Researcher: The target is a DUF5666 domain-containing protein from Luteitalea.

Target sequence: MRKFMLGVAAATLAFGTGLSAETKTVSGVLVDVTCNTKQGTEKATSEGHADCAASCAKKGSPLAVANDKGIYEVTGAWTENKNAKLIEFAGHKVEATGDVTEKDGKMIIAVSSIKMAH

Starting antibody Fv: VH: QVQLQQPGAELVKPGASVKLSCKASGYTFTKSYIHWVKQRPGRGLEWIGRIRVSVDITKYNEKFKSKATLTVDKPSSTAYMQLSSLTSEDSAVYYCARMQISSYGYLPYWGQGTTLTVSS VL: QAVVTQESALTTSPGETVTLTCRSSTGAVTDDHFANWVQEKPDHLFTGLIGGTSNRVPGVPARFSGSLIGDKAALTITGAQTEDEAIYFCALFYDTVWVFGGGTKLTVL

Backbone model:
């Protein structure tokens, strides 16, 4: 019976470590989360909303990379000081690199780097 | 028709400051960046910086960070560049140029430039 | 700081194809550099031709095209005309800042 208990413990540890630290590059438009929720991704990513994204970012509102797969809420050091580093990207196509996780049914990216996308 | 109107010339004394203007027309001013560029004979073009009009957020070339200050007046659709502590090395032609928010990464429309002369 | 290098001068003839190049001191030019080409004609007349490597500004003649060739950005004029005699500047984007090249004087004989 000792072999059965070892197998269960190993399986538990494997599930706990493999899913929470996946570094990815996510492409999309950097939007205000509130605007995307209220108006949908198509409108929130449009040219007409780029100024709203920038204004909301300047006020410290949560930002996300939005694409056809959904939104990836931006977290981590880049959000400090009311999004000071992110404001210039607001409303633009970006490539964001960072650790992607799921929390409460939504995707989160802890951004380590971001650049303007072509 | 998009236009960026700049005064043709400015004459100033060393040590003074000057505020160069760039009046935009023919498009939505707040949906743009205004870039500023310096041209000296034989020196090519130098990017000074830009301002995102809607939010007044600036970025500068490090060389110009203590020299230039970029601002906008949204009601008059006018961008400004103030140059401080003027020396003869500031004598140049200064251009403003527009980048659209939707067309990030290119500068199709330029002002005619302001010739700044810094002279005793 | 990055340095952007262009040919100082090139000579072509009407109807010929000429290619101007734009090199980065930091390595290969990519689409992330958003290469721009602007034309300066006499009396400080600047006109944007190409942005984002290959995107022609509306109204710019189709003979102007932008591309990446090897490690450089390139402006190609297919069927050069006498009015194309000008100075051509490239600009490259480096993480929120722009750097211009020294410009290429194109002569069309």
């Amino acid at each position: 019976m000792r072999k059965f208990m070892l197998g269960v413990a190993a399986a538990t540890l494997a599930f706990g470590t493999g899913l929470s630290a996946e570094t990815k590059t996510v492409s999309g438009v950097l939007v205000d989360v509130t605007c995307n929720t209220k108006q949908g991704t198509e409108k929130a990513t449009s040219e007409g909303h780029a100024d709203c994204a920038a204004s909301c970012a300047k006020k410290g509102s949560p930002l996300a990379v939005a694409n056809d797969k959904g939104i990836y809420e931006v977290t981590g050091a880049w959000t400090e000081n009311k999004n000071a580093k992110l404001i210039e990207f607001a409303g633009h196509k970006v490539e964001a690199t960072g650790d992607v996780t799921e929390k409460d049914g939504k995707m989160i990216i802890a951004v380590s780097s971001i650049k303007m996308a072509h | 028709q998009v236009q960026l109107q700049q005064p043709g010339a400015e004459l100033v004394k060393p040590g003074a400051s000057v505020k160069l203007s760039c009046k935009a027309s023919g498009y939505t001013f707040t949906k743009s960046y205004i870039h500023w560029v310096k041209q000296r004979p034989g020196r090519g073009l130098e990017w000074i910086g830009r301002i995102r009009v809607s939010v007044d957020i600036t970025k500068y070339n490090e060389k110009f960070k203590s020299k230039a200050t970029l601002t906008v007046d949204k009601p008059s659709s006018t961008a400004y560049m103030q140059l401080s502590s003027l020396t003869s090395e500031d004598s140049a032609v200064y251009y403003c140029a527009r980048m659209q928010i939707s067309s990030y990464g290119y500068l199709p429309y330029w002002g005619q430039g302001t010739t700044l002369t810094v002279s005793s | 700081q990055a340095v952007v290098t262009q040919e100082s001068a090139l000579t072509t003839s009407p109807g010929e194809t000429v290619t101007l190049t734009c090199r980065s001191s930091t390595g290969a030019v990519t689409d992330d550099h958003f290469a721009n080409w602007v034309q300066e004609k006499p009396d400080h007349l600047f006109t944007g031709l190409i942005g984002g490597t290959s995107n022609r500004v509306p109204g710019v003649p189709a003979r102007f095209s932008g591309s990446l060739i090897g490690d450089k950005a390139a402006l190609t004029i297919t069927g050069a005309q006498t009015e194309d005699e000008a100075i051509y500047f490239c600009a490259l984007f480096y993480d929120t800042v722009w750097v211009f090249g020294g410009g290429t004087k194109l002569t069309v004989l």

Modeller: Every structure and outcome here is a prediction, and nothing has been measured.

Researcher: With H: and L: marking the antibody's heavy and light chains, target residues unprefixed, and each chain numbered sequentially, how do H:I57Y, H:S103L and L:Y94H fare together?

Modeller: This mutant ranks better than the start and becomes the template for further mutations. In CDR-H2, H:I57 only grazes K58 and I87, whereas tyrosine lies against I87 and E88 and hydrogen-bonds to the A84 backbone. A long ring with a hydroxyl tip plausibly suits that helix. The other two positions make no lasting contact, though the tyrosine's own contribution is not isolated.

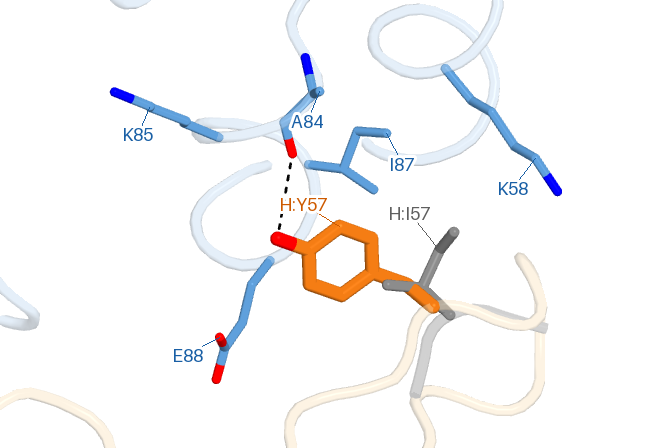
H:I57Y beside A84, I87 and E88, with the old side chain gray, the new one orange and target residues blue. Here and below, any dashes link polar atoms that lie close in one sampled model; a bond that most other predictions lack is treated as absent in the text.

Researcher: What about H:Y33I, H:Y57R, H:S102G and L:G52Y?

Modeller: They score far below the template, with no reliable binding pose. In the template, H:Y33 of CDR-H1 hydrogen-bonds to H92 and the E88 backbone, which an isoleucine side chain cannot do. The H:Y57 ring and the H:S102 hydroxyl that bonds to E47 also go, while L:G52Y adds bulk near H118. The blame cannot be divided.

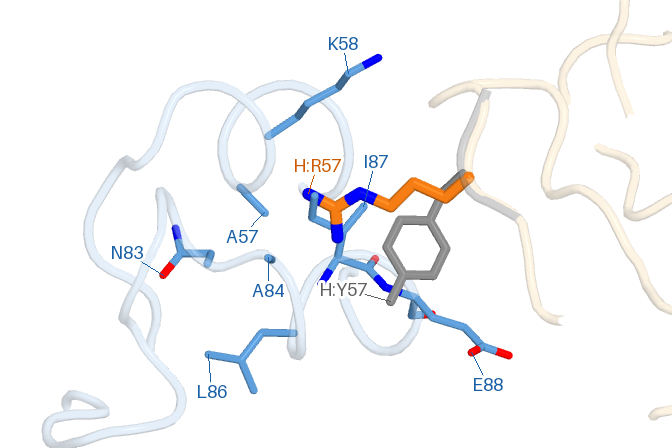
H:Y57R overlaid on the template's pose, near A84, I87 and E88.

Researcher: And H:S54D alone?

Modeller: It ranks worse. This CDR-H2 serine hydrogen-bonds to D51 on a target helix. Aspartate still touches D51 but loses the bond, and putting two carboxylates together is probably unfavorable. The hydrogen bonds from H:Y57 to A84 and from H:S102 to E47 disappear too.

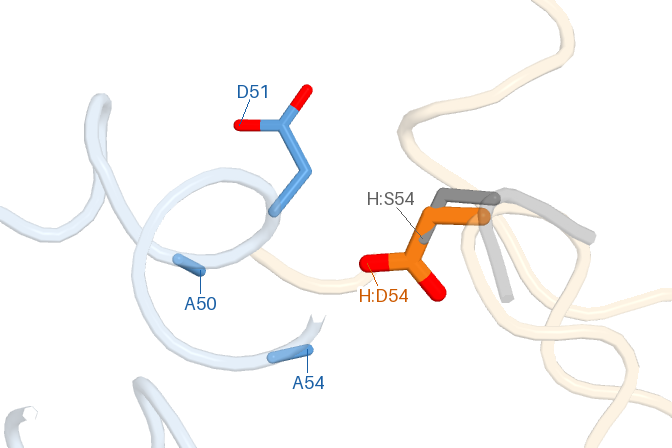
H:S54D next to A50, D51 and A54.

Researcher: How does the combination of H:Y33E, H:Y57I, H:L107I and L:V97L do?

Modeller: It is predicted to be damaging. H:E33 hardly reaches H92, and H:I57 keeps I87 but gives up E88 and the bond to A84. The other two positions stay clear of the target. H:K59 gains a salt bridge to E88, but H:S54 loses its bond to D51 and L:D32 sits near the like-charged E95. Removing both tyrosines is the likeliest cost.

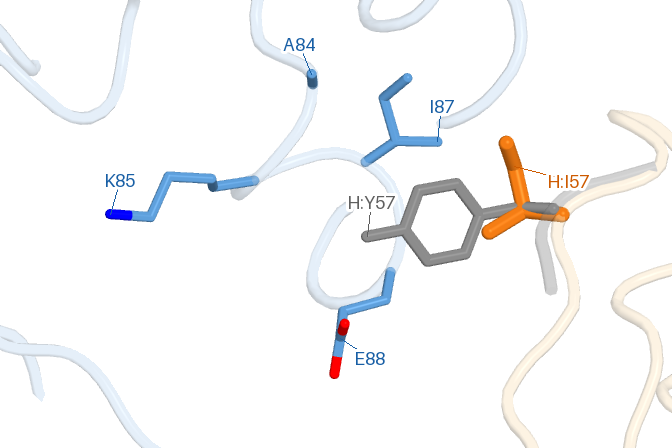
H:Y57I beside A84, I87 and E88.

Researcher: What happens with H:Y33E, H:R52S, H:Y104S and L:N55K?

Modeller: The mutant ranks far worse and cannot be placed with confidence. In the template, H:R52 of CDR-H2 hydrogen-bonds to the backbone of A50, I87, E88 and A90, a span far beyond serine's reach. H:Y104 of CDR-H3 bonds to E88 and rests on H92 and M116. With H:Y33 replaced too, three large contacting side chains go at once, whereas L:N55 has no regular contact to lose.

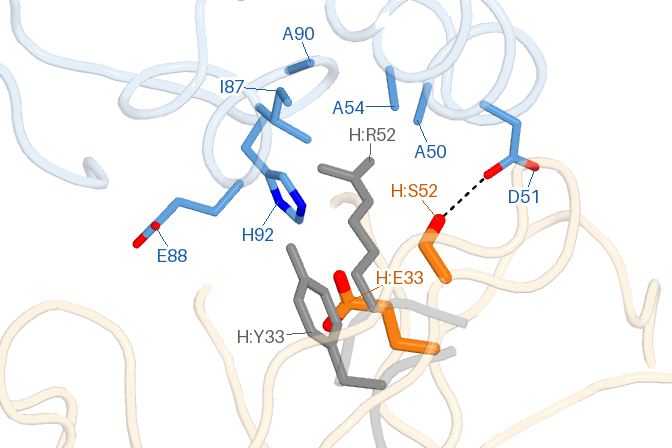
H:R52S and H:Y33E among A50, D51, I87, E88, A90 and H92.

Researcher: Do H:V53I, H:Q100T and L:V97L change anything?

Modeller: They are predicted to be tolerated, ranking about level with the template, which stays. None of these positions holds a contact before or after. Elsewhere, L:D32 gains a bond to the H118 backbone but nears E95, L:F93 settles on M116, and H:S102 loses its bond to E47. Those shifts may offset each other.

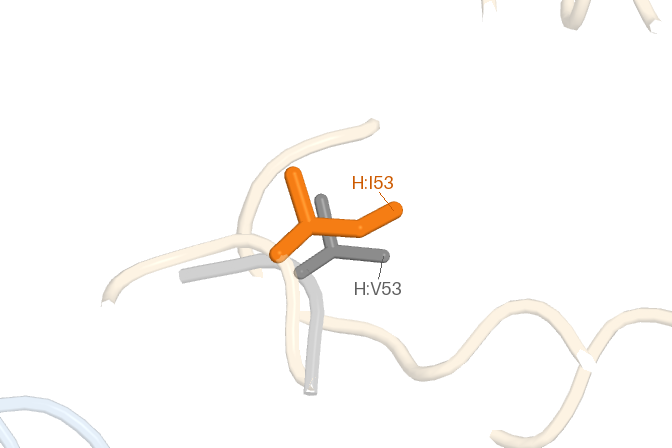
H:V53I, with no target residue close enough to draw.

Researcher: What does H:L107D do by itself?

Modeller: It scores above the template and is carried forward. Neither leucine nor aspartate at this CDR-H3 position engages the target, so the effect is presumably indirect, perhaps through loop shape. H:R52 gains a salt bridge to D51, H:Y57 bonds to E88 and H:I101 packs against M116. Meanwhile H:S102 leaves E47 and H:Y104 leaves M116.

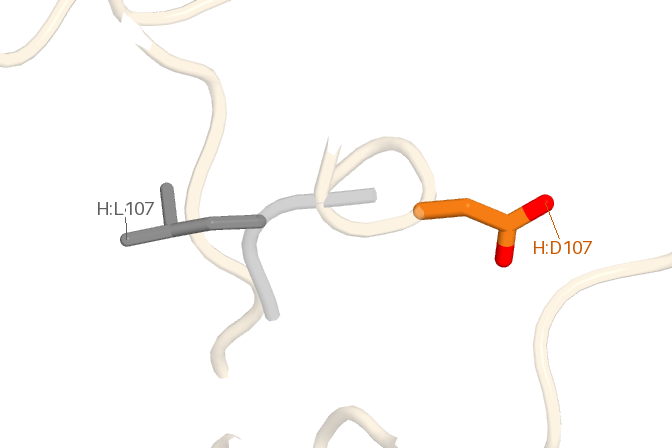
H:L107D, with the earlier binder overlaid on the new pose and no target residue close enough to draw.

Researcher: How about H:S102T, L:F34L and L:T96S?

Modeller: That set ranks far worse. The ring of L:F34 in CDR-L1 covers M116, A117 and H118 at the target's C-terminal end, and leucine holds none of them. L:S96 swaps threonine's packing against E88 and F89 for a hydrogen bond to E88, while position H:102 stays marginal. H:I101 also loses M116, and H:R52 loses A54. Reduced packing seems the main problem.

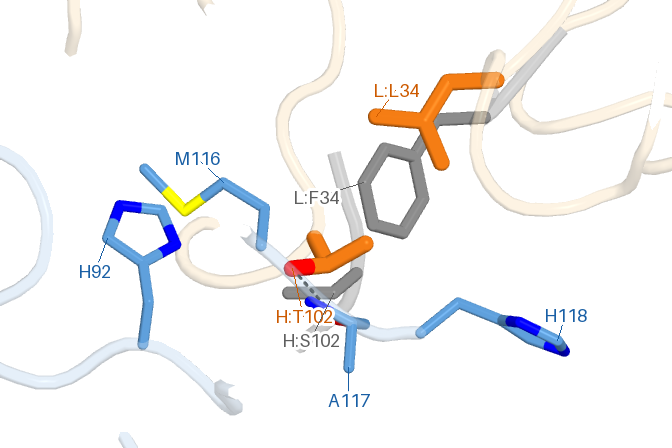
L:F34L and H:S102T near H92, M116, A117 and H118.

Researcher: And H:Y33E and H:Y57I combined with H:L103S and H:Y106E?

Modeller: These are predicted to be very damaging. Glutamate again gives up the H:Y33 hydrogen bond and packing at H92, and H:I57 retains I87 without E88. H:S54 also loses its bond to D51. The two CDR-H3 positions have little or no contact either way, so suspicion falls mainly on the missing tyrosines at H:33 and H:57.

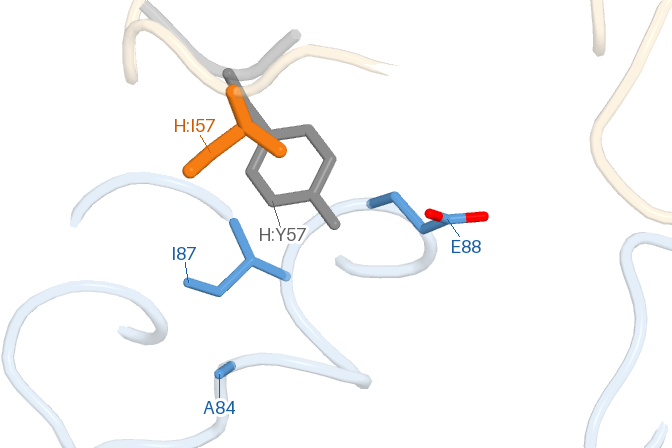
H:Y57I near A84, I87 and E88.

Researcher: What comes of H:Y33S, H:S102G, L:D32G and L:F93H?

Modeller: The mutant falls far below the template, without a dependable pose. In the template, L:D32 forms a salt bridge with K115 and hydrogen-bonds to H118, which may outweigh its closeness to E95. Glycine has no side chain for either job. The H:Y33 ring on H92 goes too, and L:F93H puts a more polar group where phenylalanine meets M116.

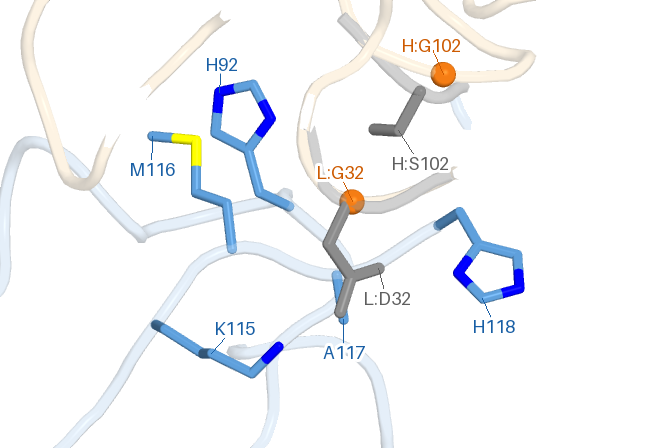
L:D32G and H:S102G overlaid on the template's pose, near H92, K115, M116 and H118.

Researcher: How do H:Y33L, H:I101N and L:F34Y rank?

Modeller: Far worse, and the pose is uncertain. The template holds H92 with both H:Y33 and H:I101, and M116 with both H:I101 and L:F34. Leucine lacks the tyrosine's hydroxyl, asparagine is polar where isoleucine is hydrophobic, and L:Y34 adds a hydroxyl that may not fit. Any of these could contribute.

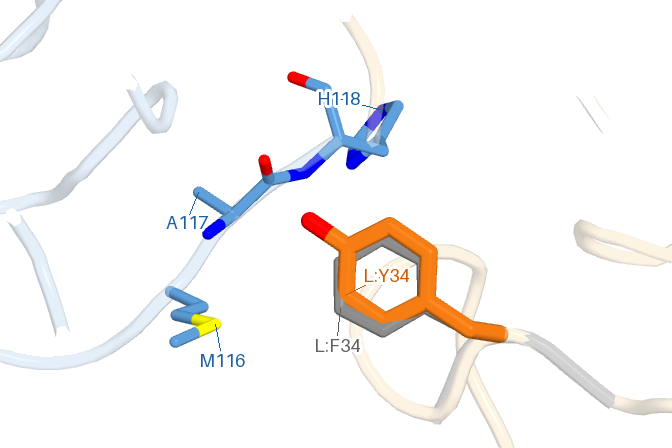
L:F34Y overlaid on the template's pose, beside M116, A117 and H118.

Researcher: What is the effect of H:R52G alone?

Modeller: It is predicted to be severely damaging, leaving no trustworthy pose. The arginine bonds to the backbone of A50, I87 and A90, pairs with D51 and leans on A54, thereby linking two target helices. Glycine offers none of this and may also loosen the loop. As a single mutation, it shows directly how much the prediction depends on this residue.

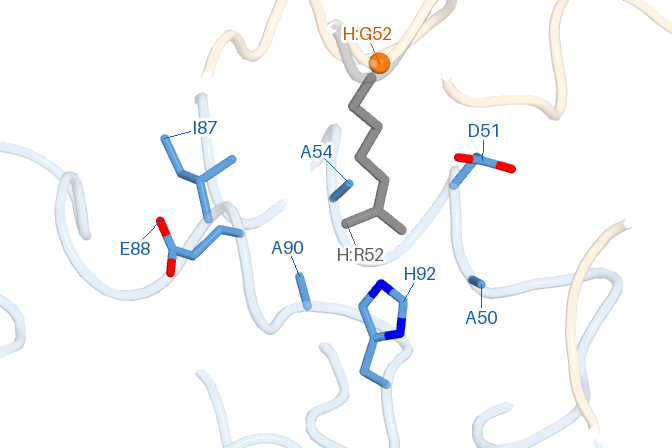
H:R52G overlaid on the template's pose, amid A50, D51, A54, I87 and A90.

Researcher: And H:S54R?

Modeller: It scores below the template. The new arginine makes a salt bridge to D51 and a hydrogen bond to S55, but H:R52 loses its own bridge to D51 and H:V55 comes off S55. Since aspartate also ranks worse here, the position appears to prefer a small neutral hydroxyl to either charge.

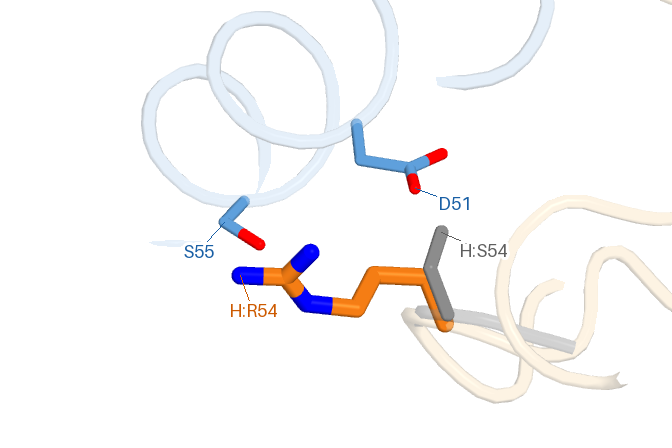
H:S54R beside D51 and S55.

Researcher: What about H:I101T?

Modeller: It ranks about the same, so the template is unchanged. Threonine merely brushes H92, where isoleucine packs against H92 and M116, and H:R52 and H:V55 shed some contacts. New salt bridges from H:K31 to D51 and from H:K59 to E88 may compensate, along with H:L103 meeting E47.

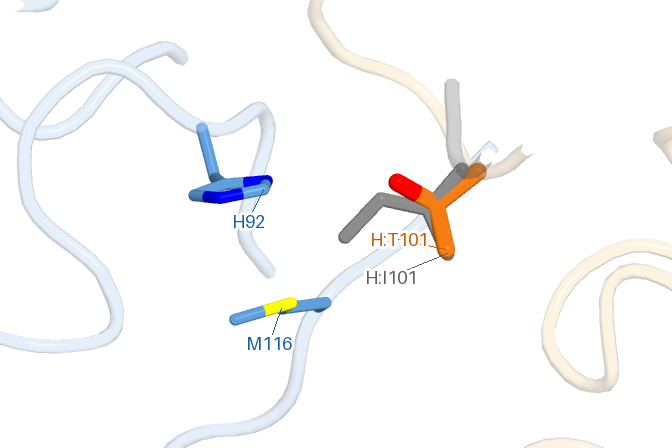
H:I101T near H92 and M116.

Researcher: How do H:K31E, H:Y104I and L:F34S fare?

Modeller: They rank far worse, and no convincing pose emerges. H:K31 sits at the edge of G48 and D51, where glutamate could be repelled. The mutant also drops two rings, H:Y104 against E47, A50 and H92, and L:F34 against M116 through H118. The smaller replacements probably cannot cover those surfaces.

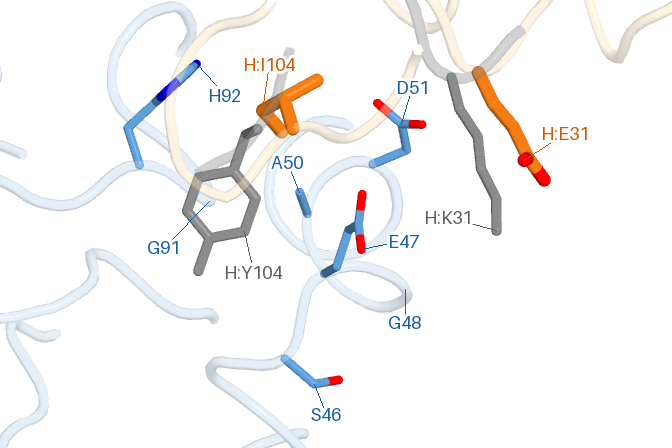
H:Y104I and H:K31E near E47, G48, A50, D51 and H92.

Researcher: And H:T30S, H:L103S and L:F34Y?

Modeller: This mutant scores far below the template, with its placement unresolved. H:T30 and H:L103 only skim D51 and E47 respectively, so L:F34Y changes the one substantial contact. Its hydroxyl may crowd M116, A117 and H118. That fits the earlier mutant carrying it, though neither tests it alone.

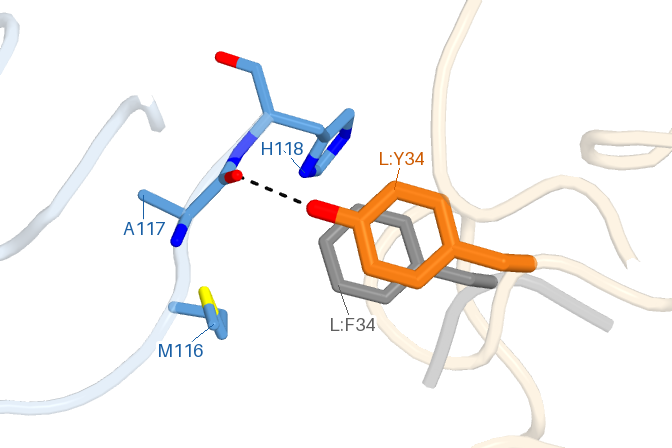
L:F34Y beside M116, A117 and H118.

Researcher: What happens with H:Q100T, H:S102G, H:Y106E and L:F93L?

Modeller: They are predicted to be advantageous, and the mutant becomes the template. L:L93 in CDR-L3 keeps the hydrophobic contact with M116, H:G102 just grazes H92, and the other two make no stable contact. Elsewhere, H:K31 pairs with D51, H:K59 pairs with E88 and H:L103 meets A50, while H:R52 loses A54 and I87, and H:Y57 loses its bond to E88. CDR-H3 may be settling differently, but no single mutation can take the credit. H:S102G and H:Y106E also appear in poorly ranked mutants, which suggests their companions do the harm there.

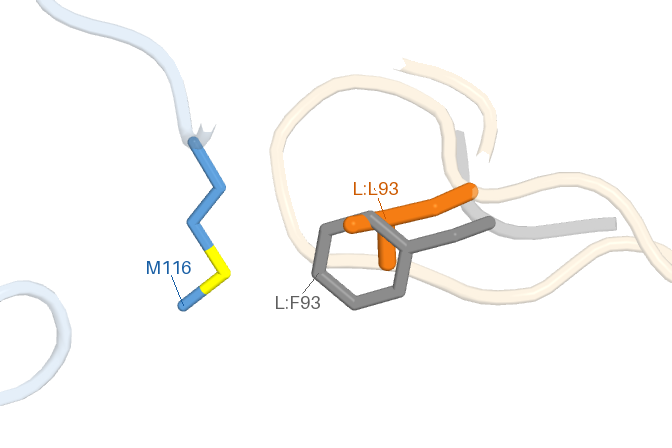
L:F93L beside M116.

Researcher: Which design is best overall?

Modeller: That one, which ranks far better than the start and has a confidently predicted interface. It carries H:I57Y, H:Q100T, H:S102G, H:S103L, H:Y106E, H:L107D, L:F93L and L:Y94H.

Its sequence: VH: QVQLQQPGAELVKPGASVKLSCKASGYTFTKSYIHWVKQRPGRGLEWIGRIRVSVDYTKYNEKFKSKATLTVDKPSSTAYMQLSSLTSEDSAVYYCARMTIGLYGEDPYWGQGTTLTVSS VL: QAVVTQESALTTSPGETVTLTCRSSTGAVTDDHFANWVQEKPDHLFTGLIGGTSNRVPGVPARFSGSLIGDKAALTITGAQTEDEAIYFCALLHDTVWVFGGGTKLTVL

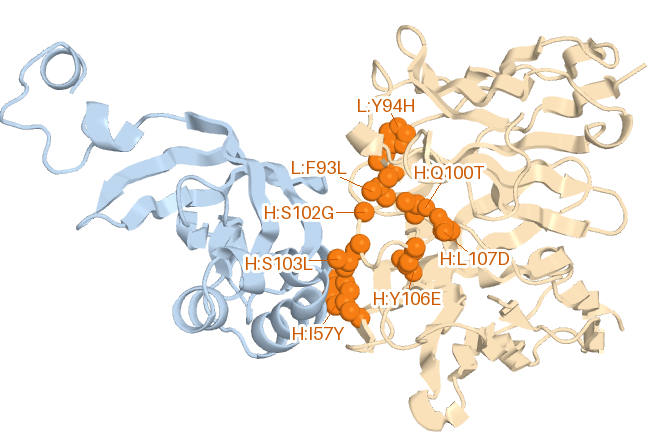
The whole final complex, with the target pale blue, the binder pale orange and side chains that differ from the start as orange spheres.

Researcher: What does this target want from a binder?

Modeller: The predictions favor arginine at H:52, reaching D51 and the backbone of A50 and A90, with a small serine at H:54 also bonding to D51. Positive side chains at H:31, H:50 and H:59 complement the acidic D51 and E88. Tyrosine is favored at H:33 against H92, at H:57 against I87 and E88, and at H:104 near E47 and D51. The C-terminal end suits phenylalanine at L:34, a hydrophobic residue at L:93 against M116, and aspartate at L:32 for K115. Support for these aromatic and light-chain choices comes from combined mutations, so it is less certain.

Away from direct contact, aspartate is favored over leucine at H:107, and H:101 tolerates threonine. The predictions argue against removing H:R52 or placing either charge at H:54, even when that adds a salt bridge. They also disfavor replacing H:Y33 or L:F34, since every mutant that does so ranks worse.